The target is early growth response protein 1, a zinc-finger transcription factor.

Target sequence: GPLGSERPYACPVESCDRRFSRSDELTRHIRIHTGQKPFQCRICMRNFSRSDHLTTHIRTHTGEKPFACDICGRKFARSDERKRHTKIHLRQKD

Its binding site combines two helices, a short strand and the neighbouring loops. The binder is a 63-residue minibinder that faces this surface with two helices of its own.

Starting binder sequence: PPEGMTEEERKIAITNELVREQDKIMAAIIKVGEEKGLSSSQVAKLIKAVAAVFARLFEAVNQ

The site runs from target P12, V13 and E14, across the helix bearing T27, I30 and T34, through the stretch from Q36 to R42, to the helix bearing S51, L54 and I58. Each variant below is made from the current lead, meaning the best design so far, and is compared with it. All structures and outcomes come from computation, and none has been measured in the laboratory.

## Variant 1

What does N62D, near the end of binder helix 2, do to the starting design?

Result: The modelled interface deteriorates sharply. Binder N62 hydrogen-bonds to the backbone of target P38 and rests against Q40, whereas the variant cannot be placed on the target with confidence. Aspartate has nearly the shape of asparagine, but it is charged and cannot donate a hydrogen bond to a backbone carbonyl, which may explain the loss. The starting design remains the current lead.

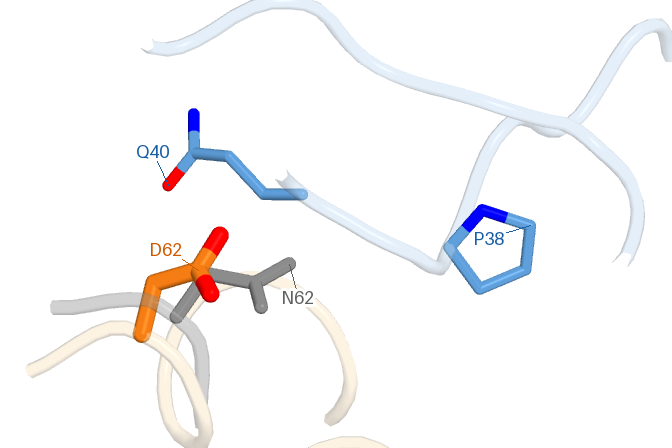
Binder change N62D beside target P38 and Q40, with the variant laid onto the earlier pose, the old side chain gray, the new one orange and target residues blue. Throughout, dashed lines are the polar contacts of just the one model drawn; the description keeps to bonds found in a majority of the models.

## Variant 2

How does the binder fare with I47L+F54I, both in helix 2?

Result: The pair is predicted to be highly damaging and is dropped. In the current lead, binder I47 lies against target I30, and binder F54 just grazes target Q36. No reliable pose emerges for the variant. Both replacements remain hydrophobic, so side-chain shape probably matters, though the harm cannot be assigned to either change alone.

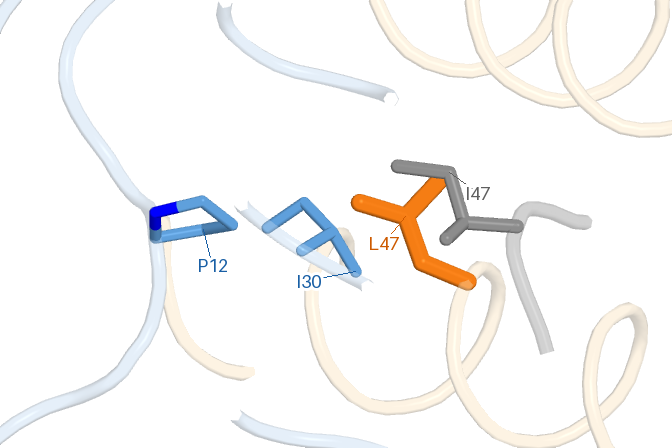
Binder change I47L with target P12 and I30.

## Variant 3

A27R puts a long, positive side chain on binder helix 1. What follows?

Result: The change is predicted to be tolerated, with no clear gain. Binder A27 scarcely reaches target T27, while R27 lies against both S23 and T27. There is evidently room for a larger residue, but the cost of restraining a flexible arginine may offset the added contact. The current lead keeps A27.

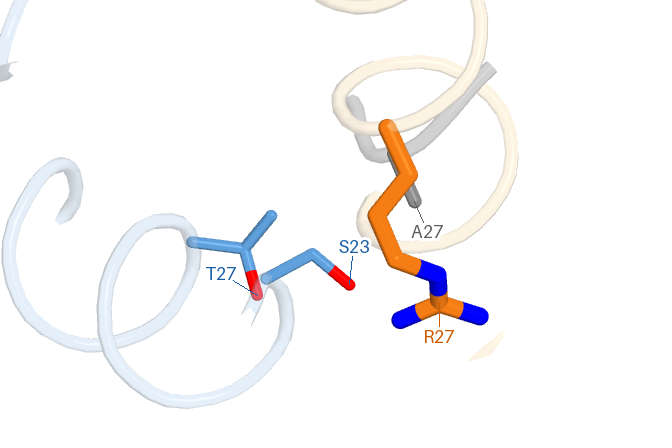
Binder change A27R with target S23 and T27.

## Variant 4

What is the effect of Q22H in binder helix 1?

Result: It is expected to reduce affinity, so Q22 stays. Binder Q22 forms a hydrogen bond with target Q36, and with histidine the placement of the binder becomes uncertain. Histidine can also form hydrogen bonds, but its rigid ring may be unable to put a polar atom where the glutamine amide sits.

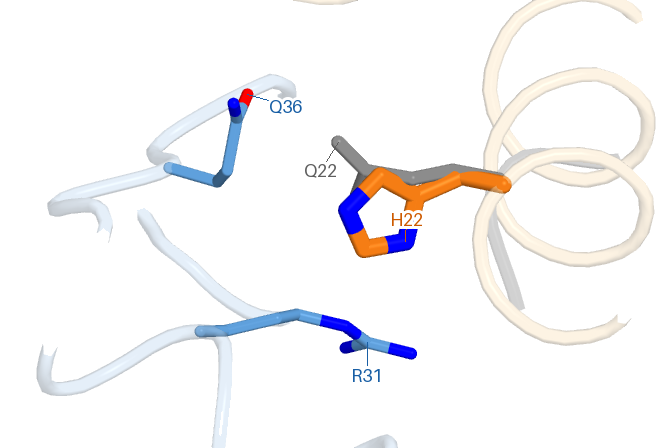
Binder change Q22H with target R31 and Q36.

## Variant 5

E8Q swaps an acid for an amide early in binder helix 1. How does the design respond?

Result: The modelled interface improves. Binder E8 lies along target R42 and forms a salt bridge with it. Q8 gives up that bridge but stays against R42, reaches target I58, and hydrogen-bonds to the backbone of target Q40 and R42. An amide can both donate and accept hydrogen bonds, and these new contacts appear to be worth more than the charge pair. E8Q is carried forward in the current lead.

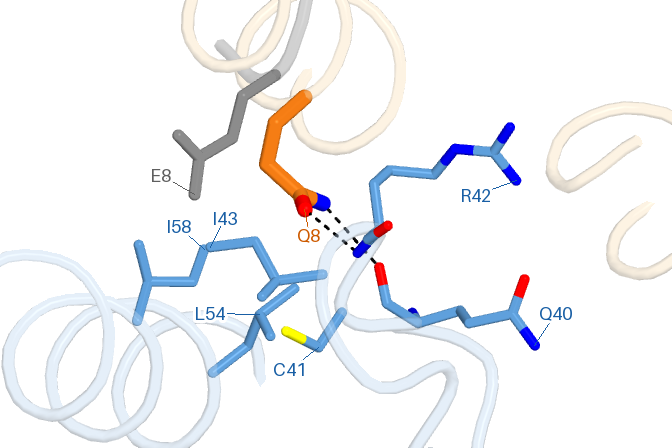
Binder change E8Q with target residues including Q40, R42 and I58.

## Variant 6

What happens when the binder takes N16Y+S41R, one change in each helix?

Result: This variant underperforms badly in silico and is set aside. Beforehand, binder N16 sits against target F39, and binder S41 only brushes target E14. An arginine might be imagined pairing with E14, but the variant has no dependable pose to support that idea. Both new side chains are larger, so crowding at either position is a possible cause.

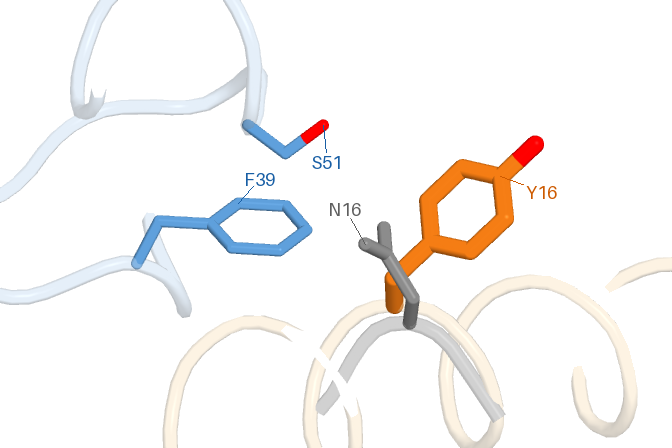
Binder change N16Y with target F39 and S51.

## Variant 7

How does F54L, alone in binder helix 2, compare with the current lead?

Result: It is predicted to diminish binding, and F54 is retained. Phenylalanine and leucine both make only glancing contact with target Q36, so the contacts do not explain the difference. The ring may help support the binder's own structure, which would also fit the outcome of I47L+F54I.

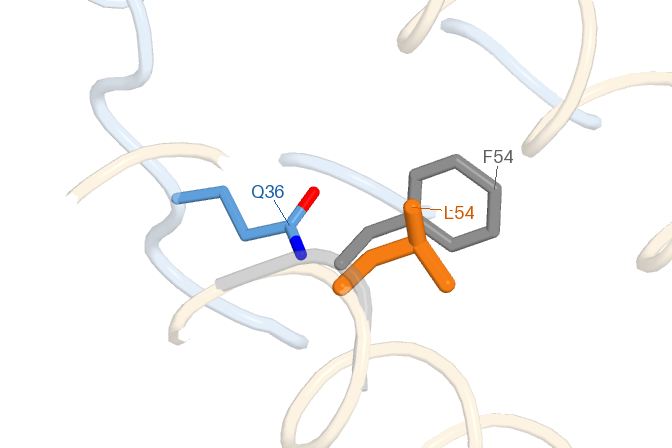
Binder change F54L with target Q36.

## Variant 8

A44W replaces a methyl group with an indole in binder helix 2. What is the outcome?

Result: The change is expected to enhance affinity. Binder A44 touches only target P12, whereas W44 spreads across P12, V13, H33 and T34. Its broad ring spans the target's loop and the end of the adjacent helix, probably burying enough surface to outweigh the loss of packing between binder I47 and target I30. The current lead now carries E8Q+A44W.

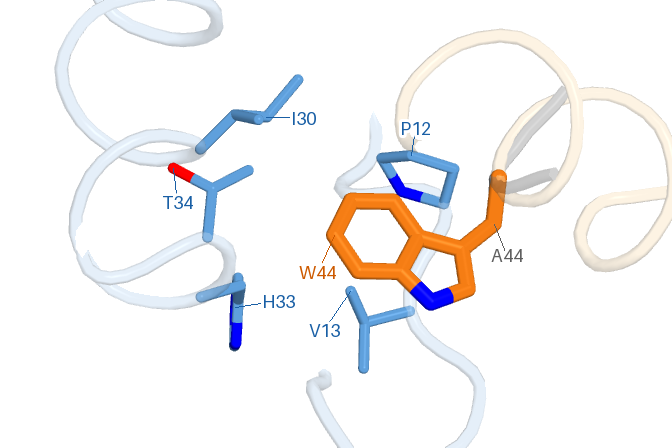
Binder change A44W with target P12, V13, I30, H33 and T34.

## Variant 9

What does W44I, a branched aliphatic residue at the same binder position, do?

Result: The modelled interface deteriorates. Binder I44 keeps target P12 and V13 but does not reach H33 or T34. Elsewhere, binder I47 settles back against target I30, and binder S40 loses target P12. The shorter reach of isoleucine is the likely problem, and W44 stays.

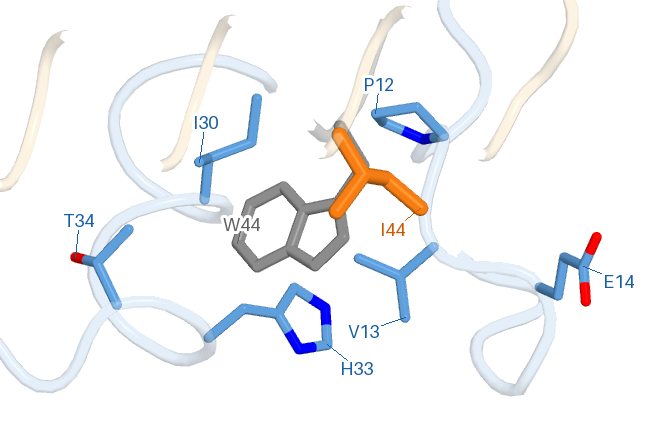
Binder change W44I with target residues including P12, V13, H33 and T34.

## Variant 10

How does I12Y, in binder helix 1, affect the design?

Result: Tyrosine underperforms in silico and is not adopted. Binder I12 rests on target L54, and Y12 keeps that contact while adding F39 and S51. The contacts alone therefore do not account for the outcome. The long phenolic side chain may fit awkwardly, or bury its hydroxyl without a partner.

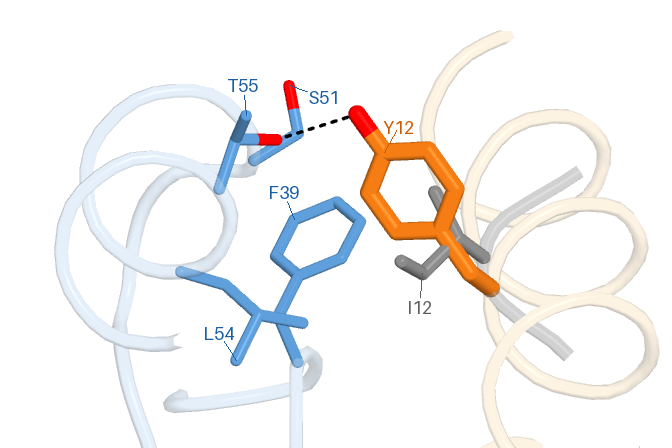
Binder change I12Y with target F39, S51, L54 and T55.

## Variant 11

What comes of W44L in binder helix 2?

Result: Leucine is predicted to diminish binding. Like isoleucine, it contacts target P12 and V13 and gives up H33 and T34. New contacts from binder I30 to target Y9 and from binder I47 to target I30 do not compensate. Together, the two replacements suggest that this position benefits from the span of tryptophan as well as its hydrophobicity. The current lead is unchanged.

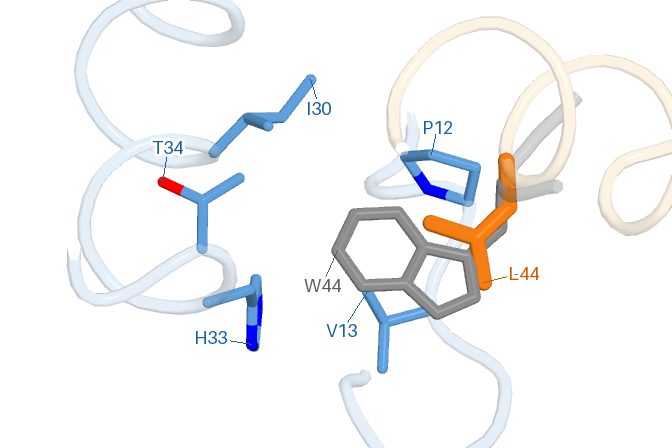
Binder change W44L with target P12, V13, I30, H33 and T34.

## Variant 12

M26F places an aromatic ring on binder helix 1. How does it rank?

Result: Predicted binding is essentially unchanged. Binder M26 only skims target T27 and I30, while F26 sits against both, and binder I47 also regains its packing with target I30. As with A27R, fuller contact with this target helix brings no evident benefit. M26 remains in the current lead.

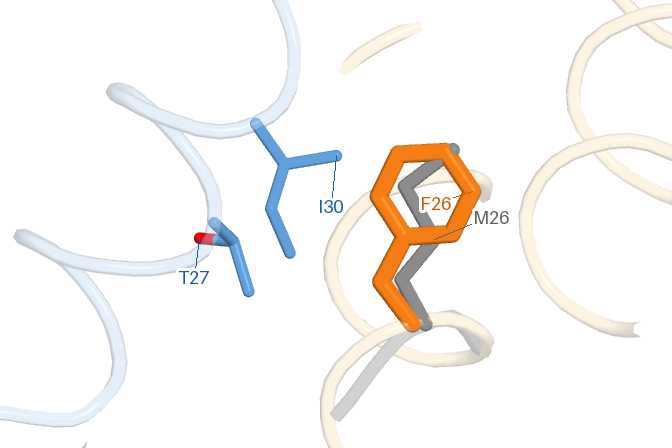
Binder change M26F with target T27 and I30.

## Variant 13

What is the effect of K11R+I30K, toward opposite ends of binder helix 1?

Result: The pair is expected to reduce affinity greatly and is not kept. The variant yields no trustworthy pose. In the current lead, binder K11 is close to the like-charged target R42, and binder I30 lies against target L26. Arginine would preserve the repulsion, while lysine would bring a charge into a hydrophobic contact. Either or both could be responsible.

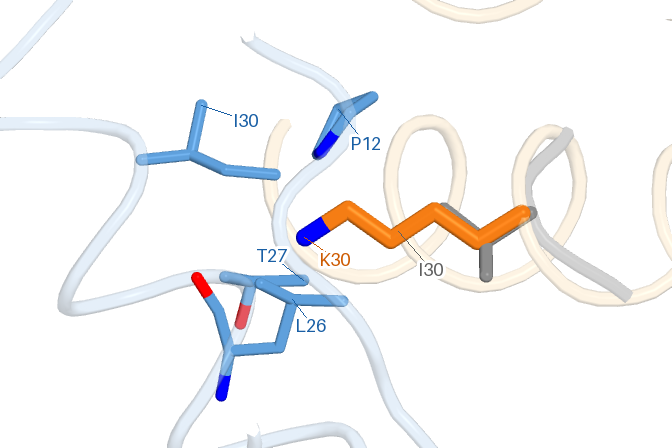
Binder change I30K with target P12, L26, T27 and I30, the variant laid onto the earlier pose.

## Variant 14

How does the binder fare with Q8Y+I47V, in helices 1 and 2 respectively?

Result: The combination is predicted to be damaging. Binder Y8 keeps the hydrogen bond to the target Q40 backbone and the packing with R42 and I58, but loses the bond to the R42 backbone and the contact with C41. Binder V47 meets target I30, which I47 only grazes. The missing hydrogen bond is a plausible cause, although neither change is tested alone. Q8 and I47 stay.

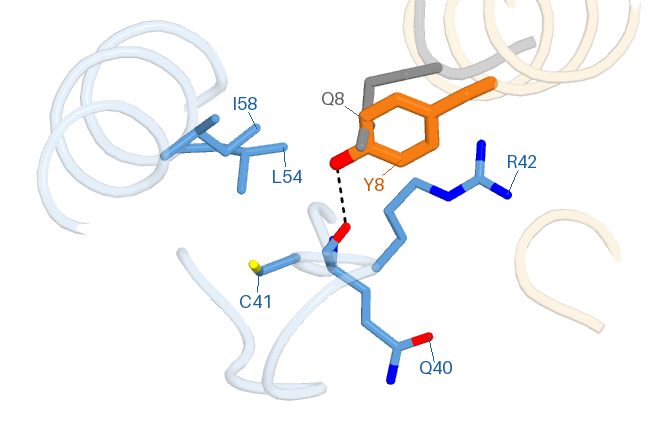
Binder change Q8Y with target Q40, C41, R42, L54 and I58.

## Variant 15

N62F puts a nonpolar ring near the end of binder helix 2. What follows?

Result: The variant underperforms in silico, and N62 is retained. Binder F62 lies against target F39, Q40 and R42, but its side chain cannot hydrogen-bond to the P38 backbone. Binder Q8 also loses its bond to the target R42 backbone. Taken with N62D, this suggests that a hydrogen-bond donor matters more here than added surface.

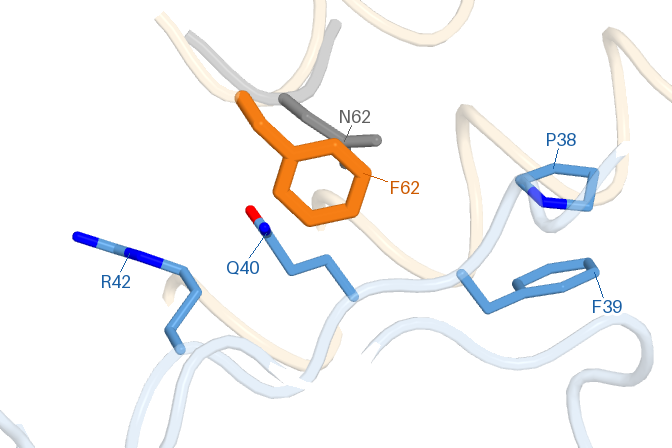
Binder change N62F with target P38, F39, Q40 and R42.

## Variant 16

What does I12H+A27L, with both changes in binder helix 1, do?

Result: The pair is predicted to boost binding and joins the current lead. Binder H12 keeps the contact of I12 with target L54, adds F39 and S51, and hydrogen-bonds to S51, a bond that Y12 lacks. Binder L27 rests on target S23 and T27, which alanine hardly reaches.

Other contacts shift too. Binder D23 gains a hydrogen bond to target T27, binder I30 moves from target L26 to P12, binder S40 moves from target P12 to E14, and binder V43 leaves target P12. The histidine's hydrogen bond may contribute, but the gain cannot be credited to either change alone.

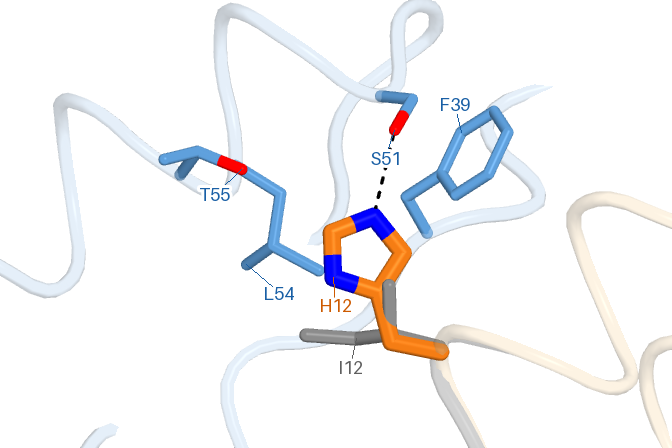
Binder change I12H with target F39, S51, L54 and T55, the old binder laid onto the new pose.

## The final design

The best design overall carries E8Q+I12H+A27L+A44W. It far outperforms the starting design in silico, and its interface is predicted with confidence.

Final binder sequence: PPEGMTEQERKHAITNELVREQDKIMLAIIKVGEEKGLSSSQVWKLIKAVAAVFARLFEAVNQ

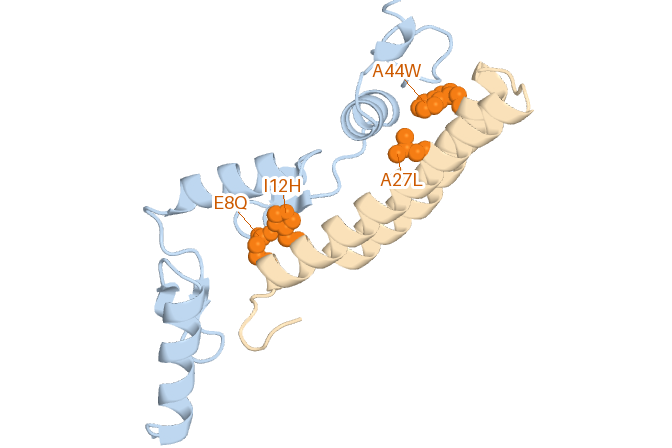
The whole final complex, with the target pale blue, the binder pale orange and side chains that differ from the start as orange spheres.

## What this target wants

The predictions favor neutral amides along the target stretch from Q36 to R42. Binder Q8 bonds to the backbone of target Q40 and R42, binder N62 to the backbone of target P38, and binder Q22 to target Q36. They also favor a broad aromatic side chain at binder position 44, where tryptophan covers target V13, I30, H33 and T34 in the final model. A compact polar ring at binder position 12, facing target S51, is favored in combination with leucine at position 27.

Around these positions, binder T15, N16, V19 and F58 cover the target's P38 and F39 patch, binder A51 meets target T34 and Q36, and binder E7 and D23 form salt bridges with target R42 and R31 respectively. No variant isolates their contributions.

The predictions argue against an acid or phenylalanine at binder position 62, histidine at 22, tyrosine at 12, and smaller aliphatic residues in place of W44 or F54. Lysine at 30 and tyrosine at 8 or 16 are suspect, though each appears only alongside another change. Extra contact by itself is an unreliable guide: the models favor side chains that fit the surface while preserving its hydrogen bonds.